The target is a winged helix-turn-helix transcriptional regulator from Alphaproteobacteria.

Target sequence: MTALYDEALAPIGVTVAQFSLLRHVQRMAPVSLSDLATSMGLDRSTVGRNTKLLERTKLLATIPGEDLRESTVVLTKRGARALAEGAPLWEQAQARIGAVLGEDGKRSLKRLMTAV

Starting nanobody (VHH), numbered sequentially along the chain: QVQLVESGGGLVQAGGSLRLSCAVSGRTSSILYGGWFRQAPGKEREFVATINLILGSTLYADSVKGRFTISRDTAKNMVFLQMNSLKIEDTALYYCAVGPDFVVDDDGNVVGFDYWGQGTQVTVSS

A model of the two together, with the target as the first chain:
């Protein structure tokens, strides 16, 4: 399942996990790494590594938070563009998988991918 | 499609307080962020504060941190700016803005707010 989504998102240069992280930041910014990890159901080190990768490609930025112990994550213009360009690619992949799985399969898959 | 009406501006003495209000109406389903910006005569518009309208998390410009508080009332579709300990340099036209994203550009400027009010004047006198 993830391989199909990763192939669909290849034109914008992100994996499905990275795309999901961008979507969470879009909805939650300004947001700490701890709050992102909690919301995504992932450990903080995993979210931290993916955030650094997305910072290097300039899809996210971090700024000093009000608490000096933790950075605040925000979306960049490139990150917003990646989300906008990735949305139709995601939907095409979801439609392709839905044609194979049927309506019950689509609902099950949607629940799993929402958790990512 | 989205209309913003600011109110609460006026003349106030240095050290005083004002509360700005912003009523948001129209098609608000894609609006996730509220914010306040200001523009003094002869200067560029600058970011003051933002709030995530769903989650309530906030960010402030350094120049106002500790003195200003952004808040919202989701039931009434309102965004507020409480301004305390006002200084003469806070004199500006204050704009409410809303949008789907809170985004920074390569220069660190806050961008991405799609809808803007006409502004309410705040004048701080000595």
């Amino acid at each position: 399942m993830t391989a199909l989504y990763d192939e669909a998102l290849a034109p914008i240069g992100v994996t499905v996990a990275q795309f999901s992280l961008l979507r969470h930041v879009q909805r939650m910014a300004p947001v700490s790494l701890s709050d992102l990890a909690t919301s995504m159901g992932l450990d903080r080190s995993t979210v931290g590594r993916n955030t650094k990768l997305l910072e290097r490609t300039k899809l996210l930025a971090t700024i000093p938070g009000e608490d000096l112990r933790e950075s605040t994550v925000v979306l960049t213009k490139r990150g917003a563009r990646a989300l906008a360009e990735g949305a139709p690619l995601w939907e095409q992949a979801q439609a392709r998988i839905g044609a194979v799985l049927g309506e019950d399969g689509k609902r099950s898959l949607k629940r799993l991918m929402t958790a990512v | 499609q989205v209309q913003l009406v600011e109110s609460g501006g006026g003349l106030v003495q240095a050290g005083g307080s004002l509360r700005l209000s912003c009523a948001v109406s129209g098609r608000t389903s894609s609006i996730l962020y509220g914010g306040w910006f200001r523009q003094a005569p002869g200067k560029e518009r600058e970011f003051v504060a933002t709030i995530n309208l769903i989650l309530g998390s906030t960010l402030y410009a350094d120049s106002v941190k500790g003195r200003f508080t952004i808040s919202r009332d989701t039931a009434k579709n309102m965004v507020f700016l409480q301004m305390n300990s006002l200084k003469i340099e806070d004199t500006a036209l204050y704009y409410c803005a809303v949008g789907p994203d809170f985004v920074v550009d390569d220069d660190g400027n806050v961008v991405g707010f799609d809808y803007w009010g006409q502004g309410t004047q705040v004048t701080v006198s000595s």

All structures and binding outcomes here are predictions from a modelled interface, not measurements.

## Variant 1: T58→V

The T58→V variant's predicted grip is about as tight as before. In CDR2, threonine only grazes target P30, and valine adds just a glancing contact with target E66. The starting design stays.

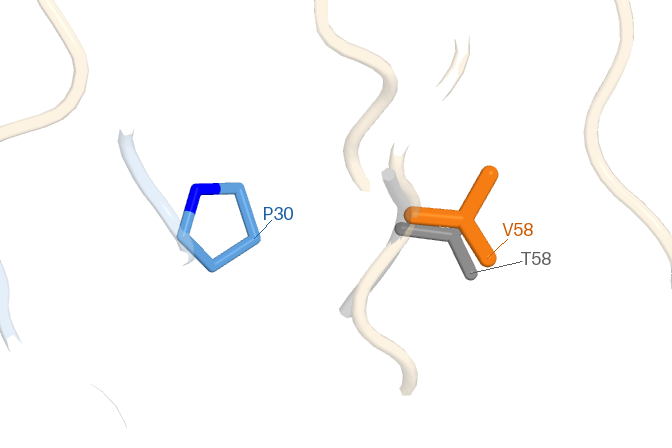
T58→V beside target P30, with the old side chain gray, the new one orange and the target blue. The close-ups each come from a single predicted structure, whose polar contacts are dashed; a bond that most other predictions lack is treated as absent in the text.

## Variant 2: Y33→E/S57→R

With Y33→E/S57→R, affinity is expected to fall sharply. Binder Y33 (CDR1) and S57 (CDR2) originally hydrogen-bond to the target backbone at Q26, A29 and P30. Charged replacements may suit this stretch poorly, but the variant cannot be placed reliably, so the cause is uncertain. Neither edit is kept.

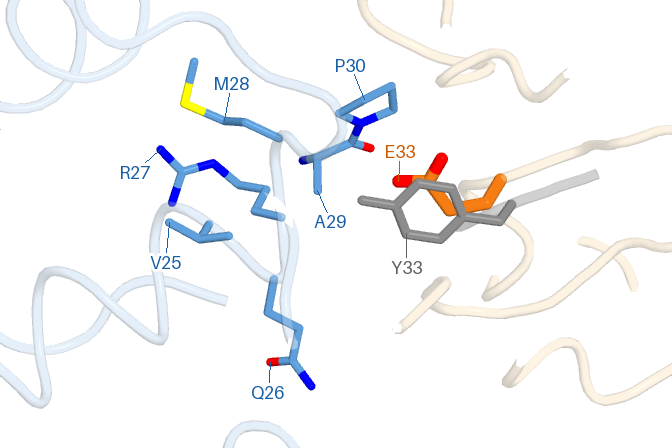
Y33→E beside target residues V25 to P30.

## Variant 3: F102→W/V104→W

Once F102→W/V104→W is made, the nanobody is predicted to bind much as before. In CDR3, W102 adds packing on target P30 and I63, while W104 trades target T76 for I63 and loses its backbone bond to K77. Binder N52 and S57 also lose hydrogen bonds, possibly cancelling any gain from the larger rings. Both edits are dropped.

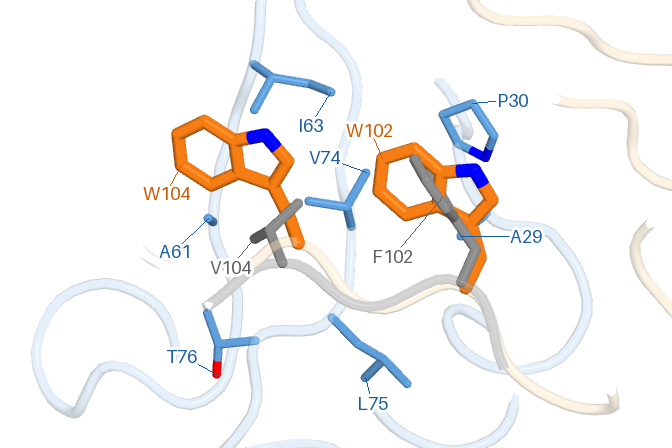
F102→W/V104→W with target P30, I63, V74, L75 and T76.

## Variant 4: Y33→V

Next to the best design so far, Y33→V is predicted to bind better. Valine gives up tyrosine's hydrogen bonds and scarcely reaches target A29, and binder S57 stops packing against target P30. However, binder T50 now meets target P30, binder F102 meets target A29, and binder N52 bonds to the backbone of target M28. Removing the large ring may let these neighbours settle closer. The edit carries forward.

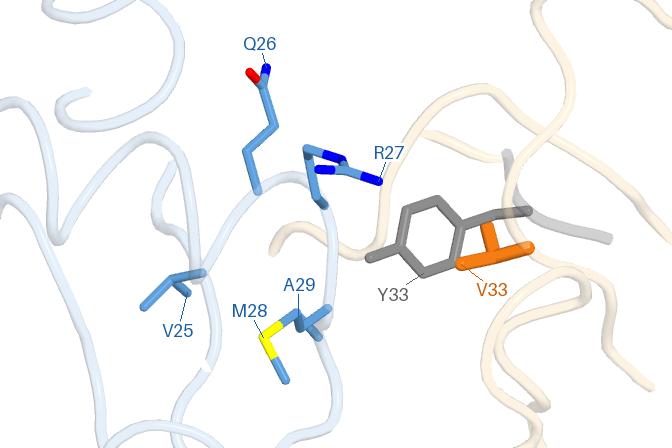
Y33→V beside target residues V25 to A29.

## Variant 5: N52→I/F102→I

N52→I/F102→I is computed to be strongly unfavorable. Isoleucine cannot reproduce the side-chain hydrogen bonds from binder N52 to the backbone of target R27, M28 and A29, and it lacks the ring that F102 lays against target A29 and V74. Either loss could matter, as no dependable bound structure emerges. The pair is discarded.

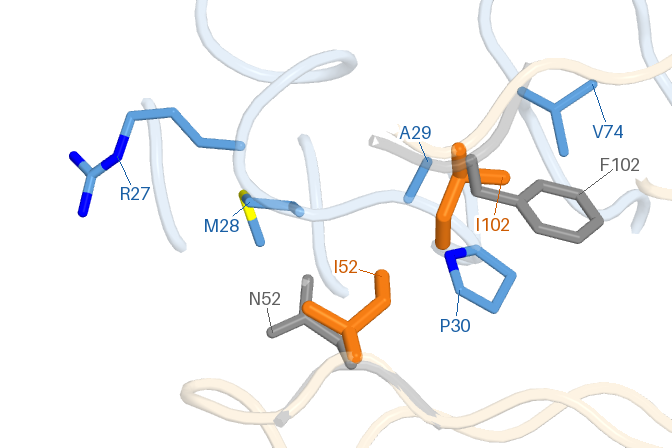
N52→I/F102→I laid onto the earlier design's pose, with target R27 to P30 and V74.

## Variant 6: S57→T/V103→G

In terms of predicted binding, S57→T/V103→G is a large step backward. Glycine removes the CDR3 side chain resting on target L75, T76 and K77 and may loosen the loop. Threonine adds a methyl group where serine bonds to the backbone of target P30. The new placement is too uncertain to interpret, and neither edit stays.

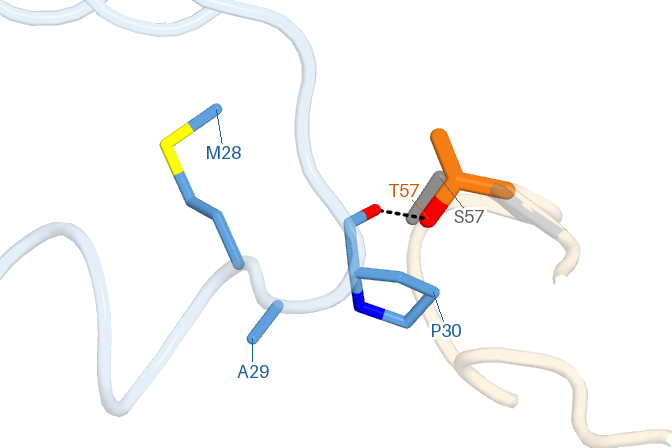
S57→T beside target M28, A29 and P30.

## Variant 7: V33→I/D105→Y

The V33→I/D105→Y variant's modelled grip is far looser. Binder D105 lies against target K77, whereas tyrosine lies on target A61, I63 and V74 and pairs with the L75 backbone. The nanobody shifts, its I33 finds no stable contact, and its D101 loses the hydrogen bond to target Q26. The aromatic ring may draw CDR3 into a poorer arrangement. Both edits are dropped.

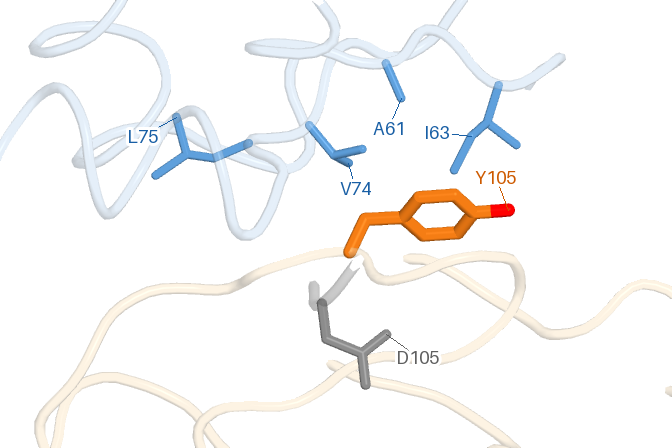
D105→Y with target A61, I63, V74 and L75, the old binder laid onto the new pose.

## Variant 8: L55→R/D101→Q

With L55→R/D101→Q, affinity is expected to increase. In CDR2, arginine takes over leucine's packing on target M28, and in CDR3, glutamine keeps aspartate's hydrogen bond and packing with target Q26. Binder K65 loses contact with target E66. These contacts do not explain the gain or single out either edit. Both carry forward.

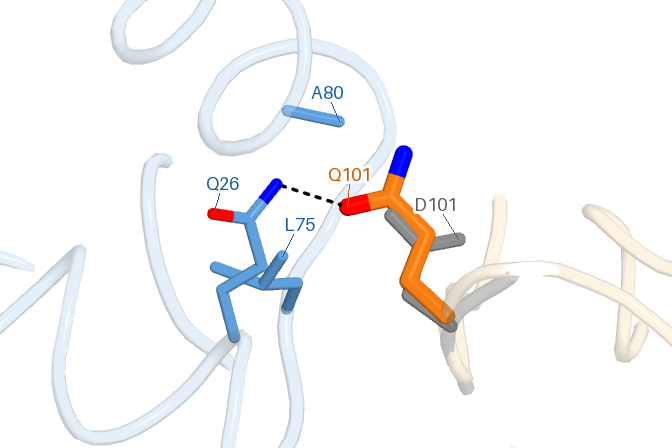
D101→Q with target Q26, L75 and A80.

## Variant 9: F102→W

Once F102→W is made alone, the nanobody is predicted to bind more loosely. Tryptophan covers the same target residues as phenylalanine, A29 and V74. Elsewhere contacts grow, including a salt bridge from binder R55 to target D35, so they leave the decline unexplained. F102 stays.

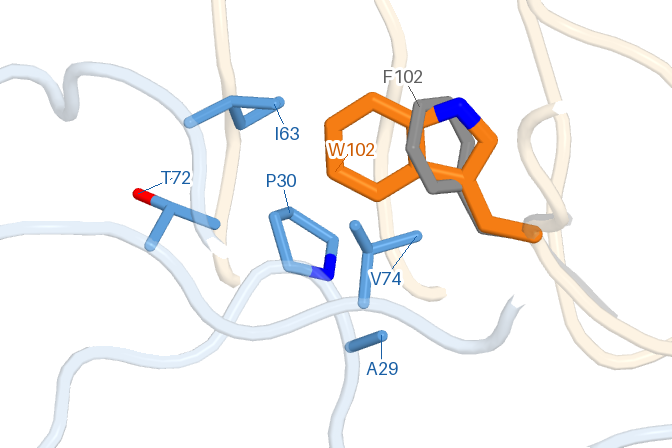
F102→W with target A29, P30, I63, T72 and V74.

## Variant 10: R55→N/S57→T

Next to the best design so far, R55→N/S57→T is predicted to bind about equally well. Binder position 55 swaps packing on target M28 for a hydrogen bond to its backbone, while position 57 makes the opposite swap at target P30. The trades may balance, and neither is kept. Tolerance of T57 here suggests that glycine was the greater problem in variant 6.

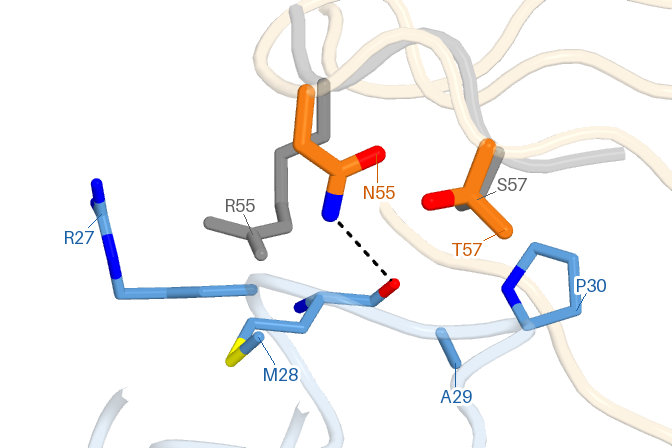
R55→N/S57→T beside target residues R27 to P30.

## Variant 11: V104→S/V111→E

V104→S/V111→E is computed to be very unfavorable. Serine keeps the backbone pairing with target L75 and K77 but loses valine's packing on target V74. Glutamate, also in CDR3, adds a salt bridge to target K77. Such an ion pair may repay little of the lost hydrophobic contact, though the edits are not tested separately. Both are discarded.

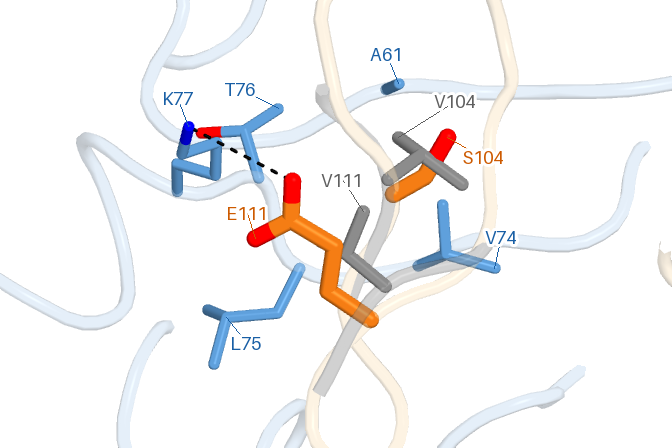
V104→S/V111→E with target A61 and V74 to K77.

## Variant 12: T58→A

In terms of predicted binding, T58→A is neither a gain nor a loss. Alanine only brushes target P30 and E66, as valine did, so this side chain seems to matter little. Binder R55 gains bonds to target M28 and D35 without evident benefit. T58 stays.

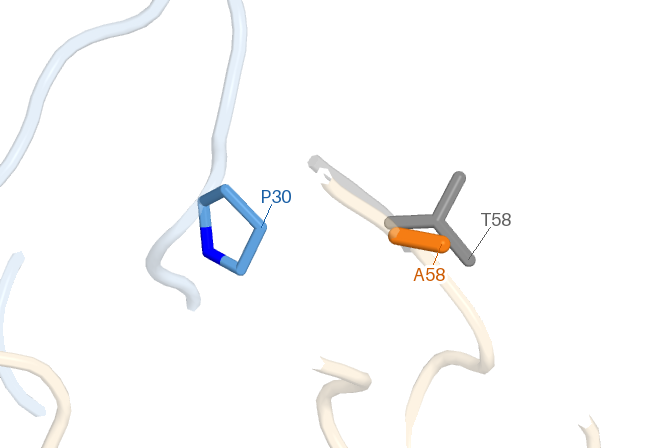
T58→A beside target P30.

## Variant 13: L32→I/L59→I

The L32→I/L59→I variant's computed grip is essentially unchanged. In CDR1, I32 largely loses leucine's packing on target R27, while in CDR2, I59 keeps target P30 and adds T72. Binder R55 gains polar contacts, but binder T50 leaves target P30 and binder V104 loses its backbone bond to target K77. These changes plausibly offset one another, and the edits are dropped.

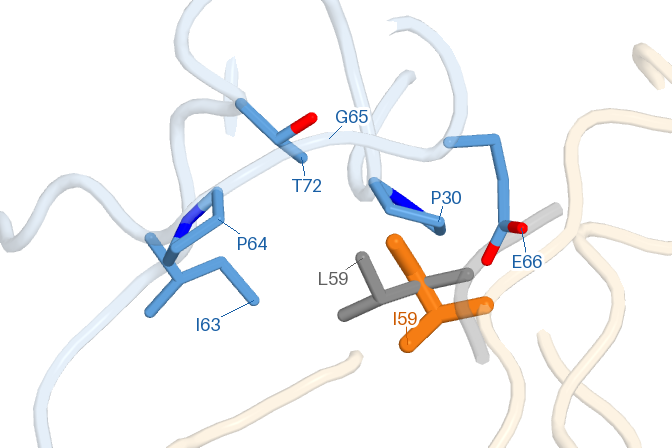
L59→I with target P30, I63 to E66 and T72.

## Variant 14: V33→I

With V33→I, affinity is expected to stay put. Like valine, isoleucine only skims target A29, and it is not kept. Its neutrality here points to D105→Y as the likelier cause of the decline in variant 7.

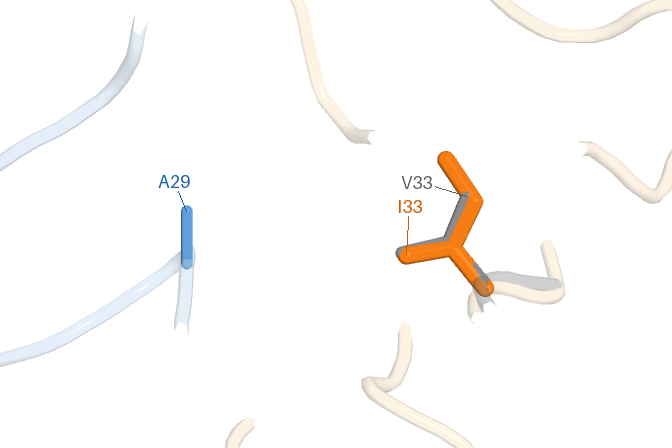
V33→I beside target A29.

## Variant 15: Q101→F/F102→W

Once Q101→F/F102→W is made, the nanobody is predicted to bind far more loosely. F101 rests on target Q26, L75 and A80, but its ring cannot keep the hydrogen bond to Q26. W102 retains target V74 and exchanges A29 for P30 and I63. The drop exceeds that of F102→W alone, suggesting that the polar contact is worth more than the added packing. Neither edit stays.

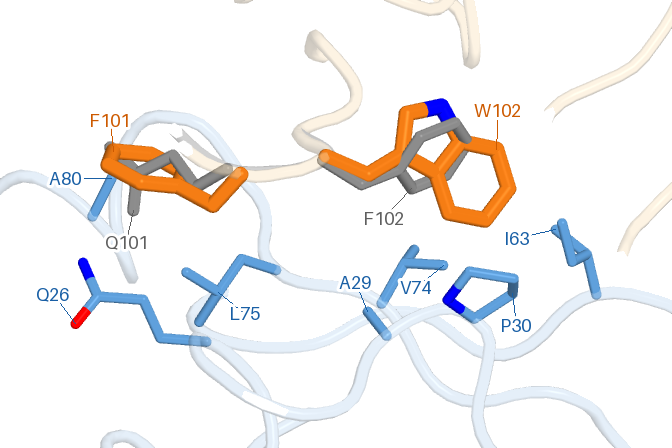
Q101→F/F102→W with target Q26, A29, P30, I63, V74, L75 and A80.

## Variant 16: V33→H/F102→W

Next to the best design so far, V33→H/F102→W is predicted to bind better. Histidine restores, with a smaller ring, the hydrogen bonds tyrosine made to the backbone of target Q26 and A29. W102 holds target A29 and V74 and adds P30. Binder R55 gains contacts at target M28, P30 and V31, while binder T50 and V111 lose their packing.

Since tryptophan alone was unfavorable, histidine either outweighs its cost or helps it fit. Both edits carry forward.

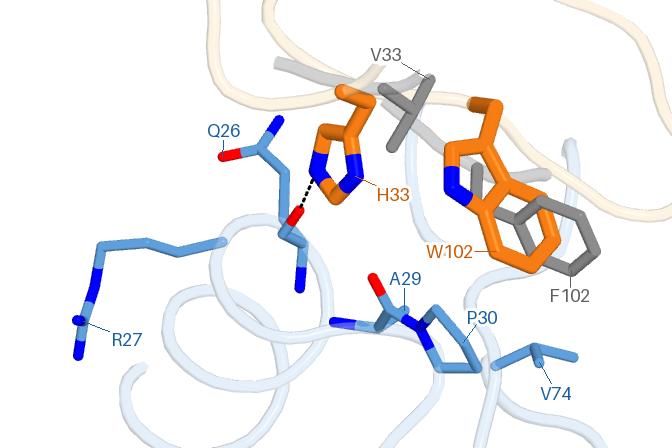
V33→H/F102→W with target Q26, R27, A29, P30 and V74.

## Variant 17: H33→R/V103→L

H33→R/V103→L is computed to be strongly unfavorable. Arginine keeps histidine's backbone partners and adds target R27, while leucine exchanges target K77 for A80. Binder D106 gains a salt bridge to target R78, but binder L32 loses target R27 and binder R55 loses target P30 and V31. The longer side chains may displace their neighbours, though neither can be blamed alone. Both edits are dropped.

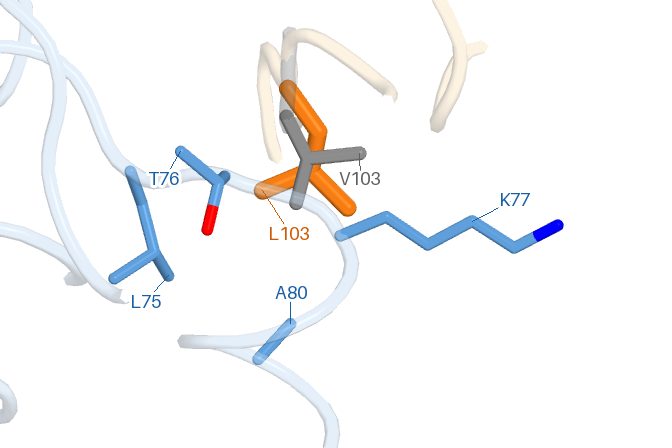
V103→L with target L75, T76, K77 and A80.

## The resulting design

The overall best is variant 16, which differs from the start by Y33→H/L55→R/D101→Q/F102→W and is predicted to bind far better.

Final sequence: QVQLVESGGGLVQAGGSLRLSCAVSGRTSSILHGGWFRQAPGKEREFVATINLIRGSTLYADSVKGRFTISRDTAKNMVFLQMNSLKIEDTALYYCAVGPQWVVDDDGNVVGFDYWGQGTQVTVSS

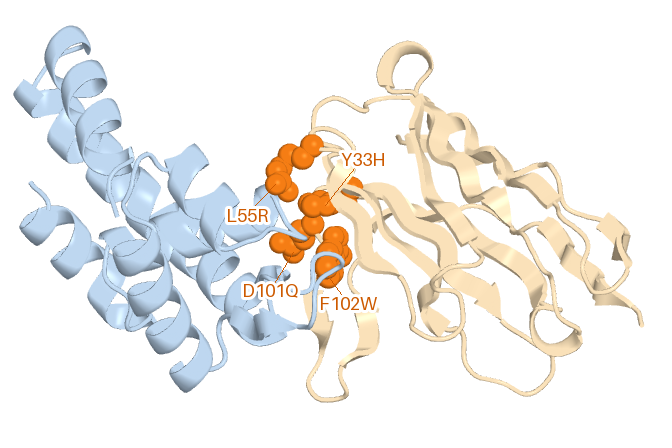
The final complex, with the target pale blue, the binder pale orange and side chains that differ from the start as orange spheres.

## What this target wants

Along target Q26 to P30, the predictions favor side chains that donate hydrogen bonds to the backbone, supplied by binder H33, N52, R55 and S57. Modest size seems to suit position 33, where valine beats tyrosine even without those bonds. Binder R55 also packs against target M28 and V31 and pairs with D35, though asparagine is tolerated there alongside T57. Binder L32 and L59 add flanking packing, and position 58 appears permissive.

In CDR3, the predictions favor a polar residue at 101 that bonds to target Q26, and an aromatic at 102 over target A29 and V74, with tryptophan part of a gain only alongside H33. They also favor keeping the compact, hydrophobic V103 and V104 against target V74 to K77, together with the backbone pairing there and binder D105 beside target K77.

The largest predicted losses all come from paired edits, so the warnings are tentative: avoid charged residues at binder position 33, nonpolar ones at 52 or 101, resizing V103, serine at 104 and tyrosine at 105. An added salt bridge or extra packing does not by itself signal better predicted binding, especially when existing contacts are given up for it.